# A nanobody against bacterial phosphopantetheine adenylyltransferase

The surface this nanobody covers on bacterial phosphopantetheine adenylyltransferase, an enzyme of coenzyme A synthesis, consists of a helix and nearby loops. All structures and binding outcomes here are computed predictions, not laboratory measurements.

Target: MKTALVPGSFDPITAGHVDIIKRAATLFDHVVVAVLTNSKKQPLFSTVERKELIRTSLEGVENVSVEAFDGLLMDIAKQKDAVAIVKGLRSVTDFEYEAAMSSMNQAIDPSIQTVFLQTDPALSFVSSSIVKEVAKYEALPENLVPPHVADALRAKFADK

Starting nanobody: EVQLVESGGGLVRAGGSLRLSCAASLRIFSVGNALIGWFRQDPGKEREFVAAIFVGGDITSYPDSVKGRFTISKDNARNAVYLQMNNLKPEDTAVYYCAVIDDLPGTDELKYYWGQGTQVTVSS

Here is the predicted structure of the unmutated complex.
């Protein structure tokens, strides 16, 4: 049984994340979407909210689970008996950063591979940070996030 | 560091049109992940969002106050972004700023790069 870990803050999950997670689910027997909570930054969505937004976005994908973790990524991968960490790449600049992180992770545990999936070109511009910024201006375009995520974003910024 | 230069501002009668231009360094437009926008500011007020274009996807976004009247576009060859402003109203009078909003890898932070601004004055 081959398990992959898809890590991220998912604050919130975007259409780009959904694409990567679904494609990972076609390549591995099981995918753990790992919501990392050990950031010092104040997230827009709580851990409970992020997990629920992810679960709703992935309805109908049977071999995916969503869990939150506050530990180190490589410890989580070992705890879940993961064979791979899967990351989406949007650009060359993303690759340079992610390759450096992957090399550090490989030094910690060489038995766990990092797998990069190219983001759908139509979604390459989509990030949680950009989505939050445009939502803050009440100008979020259609289809950058799942519809229920767009609703959640509008609700967060309505009380500004 | 990104440098932005706005041009095309001026005085126009209500109902008229202006086209603003924003020239940027080639490095920023070649990244492909930038959000480029126009903002405007009345004296003593916060800057107001006017228009944005997602460089990688050519998707545009506008607030209701300018939707249907303003159009943002880009020209990759000239590394420039434009704001076509039609049916101008006195309340559109402001200093207009071009901004590049950069999504920094490995952080949840965005970085704004601002131009110096160009004055638009709409007389009744």
């Amino acid at each position: 049984m081959k398990t992959a870990l898809v890590p991220g803050s998912f604050d919130p999950i975007t259409a780009g994340h959904v694409d990567i997670i679904k494609r990972a689910a076609t390549l591995f027997d099981h995918v753990v979407v790992a919501v990392l909570t050990n950031s010092k930054k104040q997230p827009l969505f709580s851990t409970v909210e992020r997990k629920e937004l992810i679960r709703t976005s992935l309805e109908g994908v049977e071999n995916v689970s969503v869990e939150a973790f506050d530990g180190l990524l490589m410890d989580i991968a070992k705890q879940k008996d993961a064979v791979a960490i899967v990351k989406g790449l949007r650009s060359v600049t993303d690759f340079e950063y992610e390759a450096a992180m992957s090399s550090m992770n490989q030094a910690i545990d060489p038995s766990i591979q990092t797998v990069f999936l190219q983001t759908d070109p139509a979604l390459s511009f989509v990030s949680s940070s950009i989505v939050k910024e445009v939502a803050k201006y009440e100008a979020l375009p259609e289809n950058l996030v799942p519809p229920h995520v767009a609703d959640a974003l509008r609700a967060k910024f309505a009380d500004k | 560091e990104v440098q932005l230069v706005e041009s095309g501002g001026g005085l126009v009668r209500a109902g008229g049109s202006l086209r603003l231009s924003c020239a940027a360094s080639l490095r920023i437009f070649s990244v492909g992940n930038a959000l480029i926008g126009w903002f405007r500011q009345d004296p003593g007020k916060e800057r107001e969002f006017v228009a944005a274009i997602f460089v990688g996807g050519d998707i545009t976004s506008y607030p209701d106050s300018v939707k249907g009247r303003f159009t943002i576009s880009k020209d990759n060859a000239r590394n420039a972004v434009y704001l076509q402003m039609n049916n101008l109203k006195p309340e559109d009078t402001a200093v207009y700023y071009c901004a590049v909003i950069d999504d920094l890898p490995g952080t949840d932070e965005l970085k704004y790069y601002w131009g110096q601004g160009t004055q638009v004055t709409v007389s009744s």

Numbering runs sequentially along each chain, rather than by an antibody scheme. Each step alters the working design, the best nanobody so far, which changes only where stated.

## Step 1: Tyr112→Lys

Is the predicted effect of Tyr112→Lys on affinity enhancing, neutral or detrimental?

Result: Detrimental. This CDR3 tyrosine rests against the target's Glu133 and hydrogen-bonds to Glu133 and Tyr137. Lysine offers a salt bridge to Glu133, but loses those interactions and approaches the similarly charged Lys136, probably a poor exchange.

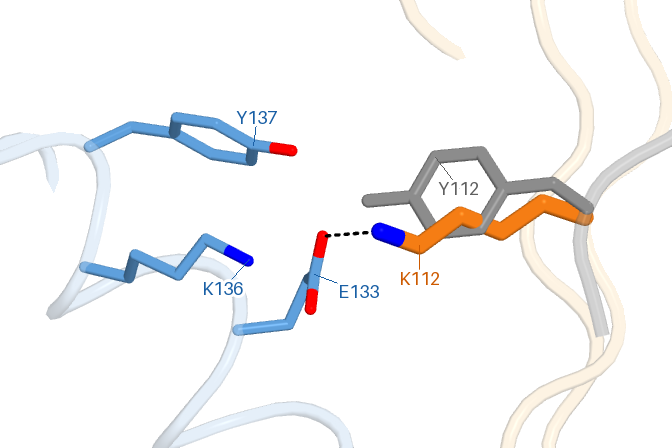
Tyr112→Lys, with the old side chain gray, the new one orange, and target Glu133, Lys136 and Tyr137 blue. Each close-up shows one of several predicted models, with close polar atoms joined by dashes; the description keeps to bonds found in a majority of the models.

## Step 2: Pro105→Ile

Claim: Pro105→Ile improves predicted binding. Agree or disagree?

Result: Disagree; it weakens. This CDR3 position trades contact with the target's Thr93 for Tyr97, while the nanobody's Asp108 loses its backbone hydrogen bond to target Ser129. The branched side chain may shift the loop.

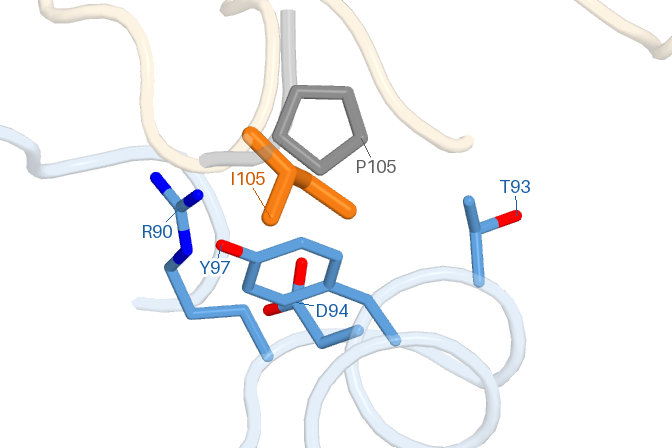
Pro105→Ile with target Arg90, Thr93, Asp94 and Tyr97.

## Step 3: Leu35→Ile/Gly106→Ser/Leu110→Tyr

Is the binder improved by Leu35→Ile/Gly106→Ser/Leu110→Tyr?

Result: It appears not; predicted binding worsens sharply. Beforehand, Leu35 in CDR1 meets the target's Ile130, Gly106 grazes Tyr97, and Leu110 covers Ser129, Ile130 and Glu133. The variant cannot be placed reliably. Tyrosine might crowd the helix, but no substitution can be singled out.

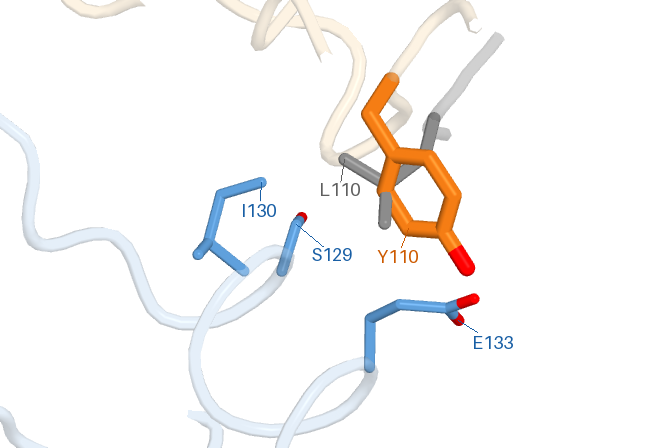
Leu110→Tyr with target Ser129, Ile130 and Glu133.

## Step 4: Phe54→Val

Is the Phe54→Val variant predicted to bind less well than the working design?

Result: Yes, less well. The CDR2 phenylalanine spans a hydrophobic patch formed by the target's Phe125, Ile130, Val134, Pro141 and Leu144. Valine reaches only Phe125, apparently leaving the patch underfilled, although the nanobody's Ile59 now meets Leu144 and its Pro105 meets Tyr97.

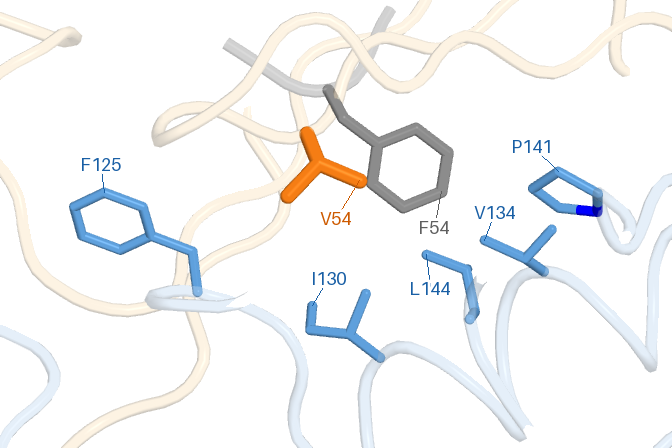
Phe54→Val with target Phe125, Ile130, Val134, Pro141 and Leu144.

## Step 5: Gly32→Ile

How should the computed effect of Gly32→Ile be classified?

Result: Neutral. The CDR1 glycine has no lasting target contact, and isoleucine only brushes Ser124 and Phe125, probably burying too little surface to matter.

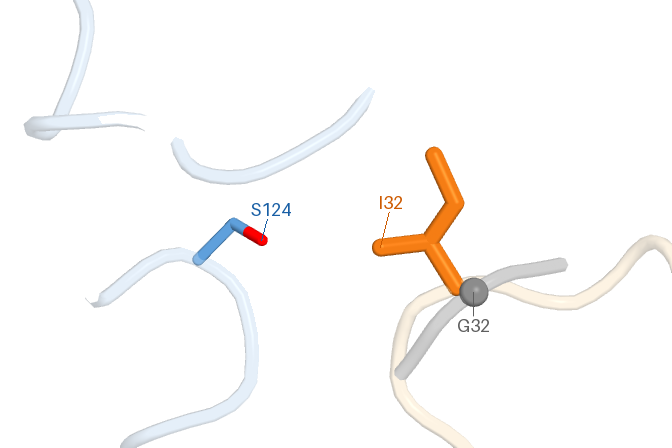
Gly32→Ile with target Ser124.

## Step 6: Glu109→Ser

Claim: Glu109→Ser makes a better binder. Agree or disagree?

Result: Disagree; predicted binding is about equal. The CDR3 glutamate skims the target's Lys41 and Ser129, and serine skims only Ser129, suggesting that the charge contributes little.

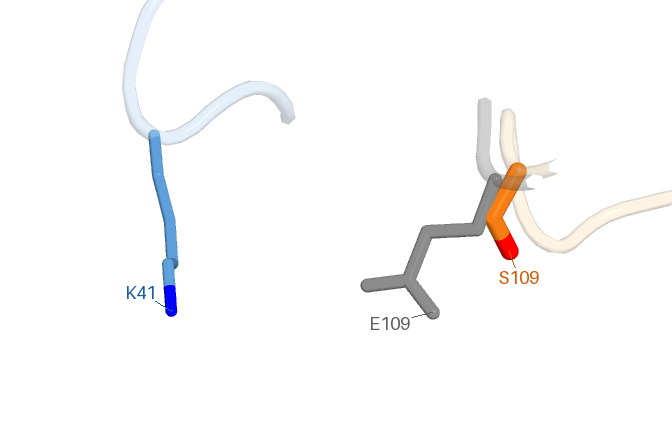
Glu109→Ser with target Lys41.

## Step 7: Gly32→Ile/Gly57→Ser/Leu110→Val

Does Gly32→Ile/Gly57→Ser/Leu110→Val improve the binder?

Result: It appears so; predicted binding strengthens, and this becomes the working design. In CDR2, Ser57 settles against the target's Phe125, which glycine only grazed. Val110 keeps Ser129 and Glu133 but releases Ile130, and Ile32 makes no stable contact here. The gain comes despite the nanobody's Asp108 nearing the target's Asp11, also negative. Gly32→Ile was neutral alone, so the other substitutions may matter more, but their shares are unknown.

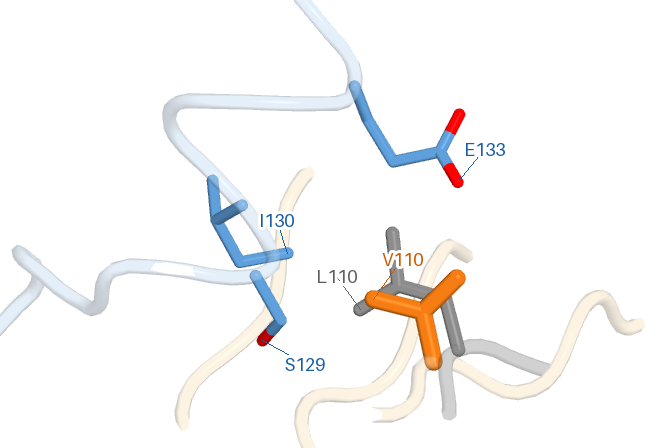
Leu110→Val with target Ser129, Ile130 and Glu133.

## Step 8: Thr107→Val

Does Thr107→Val weaken predicted binding?

Result: No, it holds about level. Neither side chain at this CDR3 position engages the target steadily. Hydrogen bonds appear from the nanobody's Asn33 to target Ser91 and from its Asp108 to the Ser129 backbone, without evident benefit.

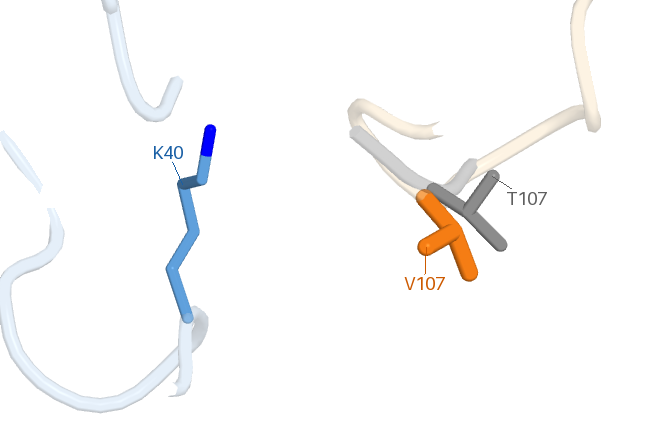
Thr107→Val with target Lys40.

## Step 9: Ile28→Val/Asn33→Arg/Pro105→Arg

Is Ile28→Val/Asn33→Arg/Pro105→Arg predicted to be enhancing, neutral or detrimental?

Result: Neutral. In CDR1, position 28 stays clear of the target, while Arg33 replaces asparagine's glancing contacts by leaning on the target's Arg90, a like charge. Arg105 exchanges proline's contact with Tyr97 for a salt bridge to Asp94. Attraction and repulsion may cancel.

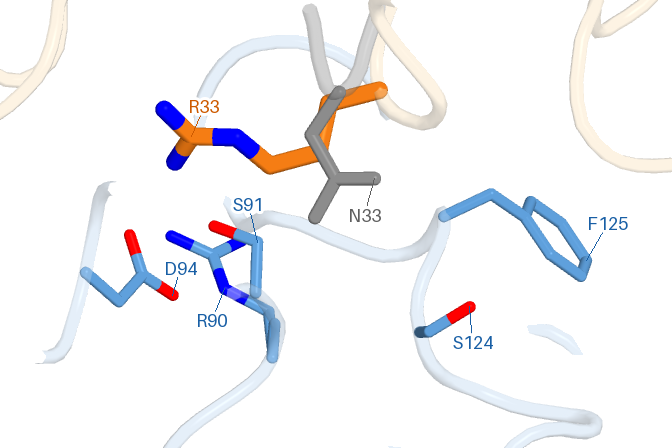
Asn33→Arg with target Arg90, Ser91, Asp94, Ser124 and Phe125.

## Step 10: Tyr112→Ile

Claim: the Tyr112→Ile variant outperforms the working design. Agree or disagree?

Result: Disagree; it is predicted to bind far worse. Isoleucine hardly reaches the target's Glu133 and cannot replace the hydrogen bonds to Glu133 and Tyr137. Together with step 1, this suggests that the site favors a long, uncharged ring with a polar tip.

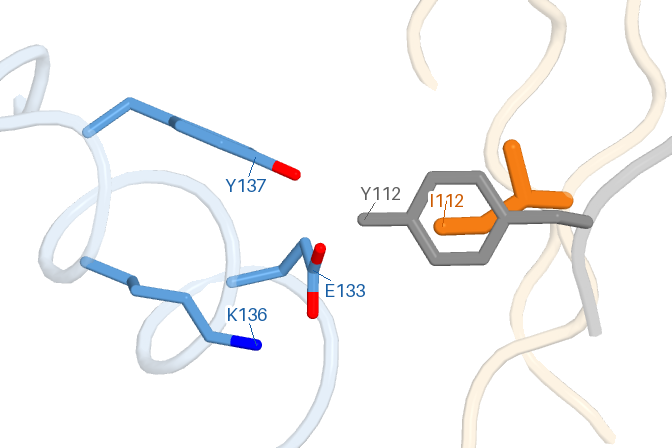
Tyr112→Ile with target Glu133, Lys136 and Tyr137.

## Step 11: Asp102→Glu

Is the binder improved by Asp102→Glu?

Result: It appears so; computed binding is better, and the working design adopts Glu102. Neither CDR3 residue holds a target contact, and the nanobody's Leu35 loses touch with target Val134. The contacts do not explain the gain.

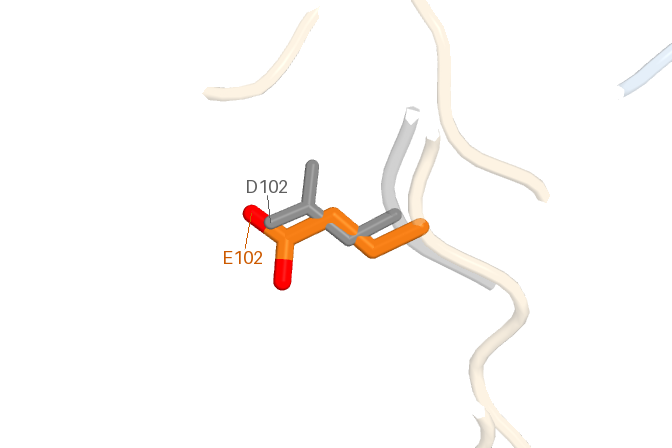
Asp102→Glu, with no target residue near enough to draw.

## Step 12: Asp58→Pro

Is the Asp58→Pro variant expected to bind less well?

Result: No, about as well. This CDR2 position stays off the target with either residue. The nanobody's Ile32, which by now touches target Arg90, loses that contact at no apparent cost.

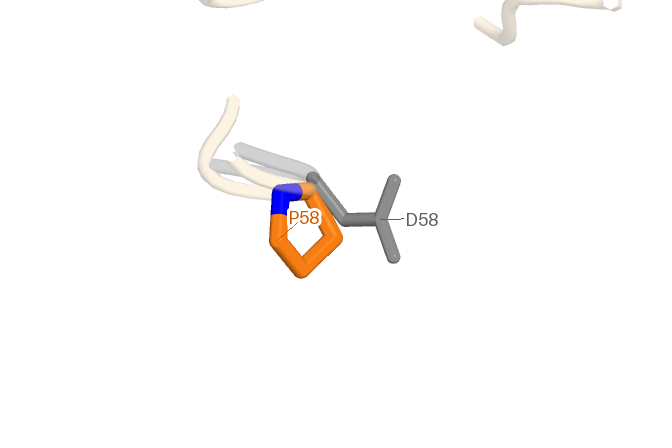
Asp58→Pro, with no target residue close enough to show.

## Step 13: Ser61→Asp/Ile101→Thr/Gly106→Arg

How does Ser61→Asp/Ile101→Thr/Gly106→Arg affect predicted affinity?

Result: It is strongly detrimental, and no dependable binding position emerges. Beforehand, Ser61 in CDR2 hydrogen-bonds to the backbone of the target's Ala139, while in CDR3 Ile101 rests on Glu133 and Gly106 grazes Tyr97. Aspartate cannot ordinarily donate a hydrogen bond, which could matter. Both this step and step 3 replace Gly106, hinting that the loop needs glycine, though neither isolates it.

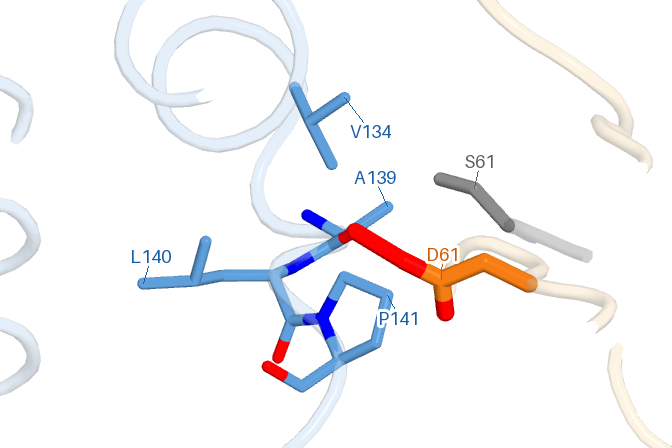
Ser61→Asp with target Val134, Ala139, Leu140 and Pro141.

## Step 14: Gly56→Ala/Asp103→Glu/Thr107→Val

Claim: Gly56→Ala/Asp103→Glu/Thr107→Val strengthens predicted binding. Agree or disagree?

Result: Disagree; it is about equal. In CDR3, Glu103 preserves aspartate's salt bridge to the target's Arg90 and still touches Ser127, but loses the hydrogen bonds to Ser127 and Ser129 and the Ile130 contact. Ala56, like glycine, skims Phe125, and Val107 stays clear. The retained charge, perhaps helped by a hydrogen bond from the nanobody's Asp108 to the Ser129 backbone, may suffice.

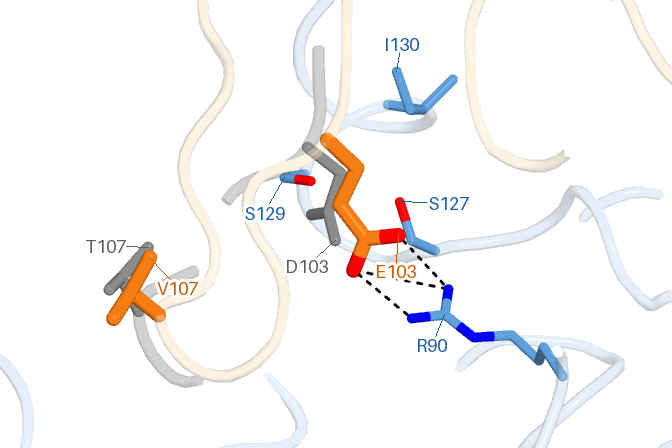
Asp103→Glu and Thr107→Val with target Arg90, Ser127, Ser129 and Ile130.

## Step 15: Ile32→Gly/Ser57→Arg/Val110→Ile

Does Ile32→Gly/Ser57→Arg/Val110→Ile improve the binder?

Result: It appears not; predicted binding worsens. Gly32 surrenders the contacts isoleucine now makes with the target's Arg90, Ser91 and Ser124. Arg57 keeps Phe125 and adds Ala122, while Ile110 swaps Glu133 for Ile130. Elsewhere, the nanobody's Ser61 sits closer against target Ala139, but its Asp103 loses the Ser129 hydrogen bond and its Glu109 leaves Lys41. The losses may outweigh the gains, with no single substitution clearly responsible.

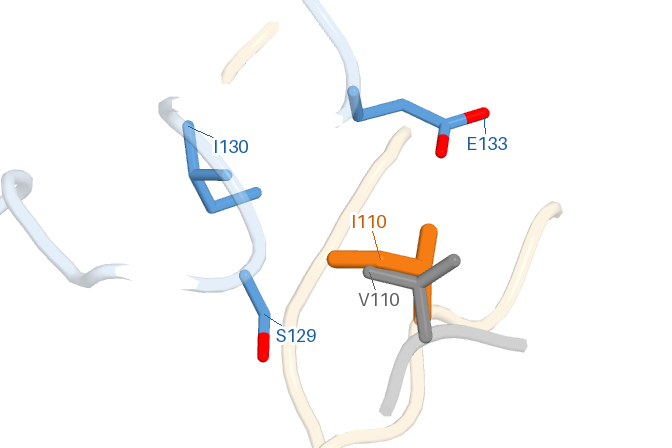
Val110→Ile with target Ser129, Ile130 and Glu133.

## The final design

The best design overall comes from step 11 and carries Gly32→Ile/Gly57→Ser/Asp102→Glu/Leu110→Val. It is predicted to bind better than the starting nanobody, with a confidently modelled interface.

Final nanobody: EVQLVESGGGLVRAGGSLRLSCAASLRIFSVINALIGWFRQDPGKEREFVAAIFVGSDITSYPDSVKGRFTISKDNARNAVYLQMNNLKPEDTAVYYCAVIEDLPGTDEVKYYWGQGTQVTVSS

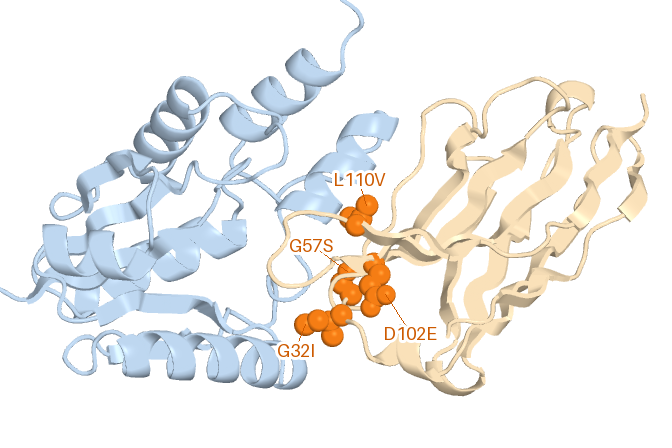
The final complex, with the target pale blue, the nanobody pale orange, and side chains that differ from the start as orange spheres.

## What this target wants

The predictions most clearly favor two aromatic anchors on the nanobody: Phe54 filling the hydrophobic patch around the target's Phe125 and Ile130, and Tyr112 hydrogen-bonding to Glu133 and Tyr137. An acid at position 103 pairs with target Arg90, and Ser61 bonds to the Ala139 backbone. Framework Phe39 and Phe49, never varied, lie against target Tyr137.

The models also favor Glu102, for unclear reasons, and Ile32, Ser57 and Val110 as a set. Positions 58, 107 and 109 tolerate the substitutions tried.

The predictions argue against shrinking either anchor, placing lysine at 112 near target Lys136, or putting isoleucine at 105. More tentatively, they favor leaving Leu35, Ser61, Ile101 and Gly106 alone and avoiding a bulky ring at 110.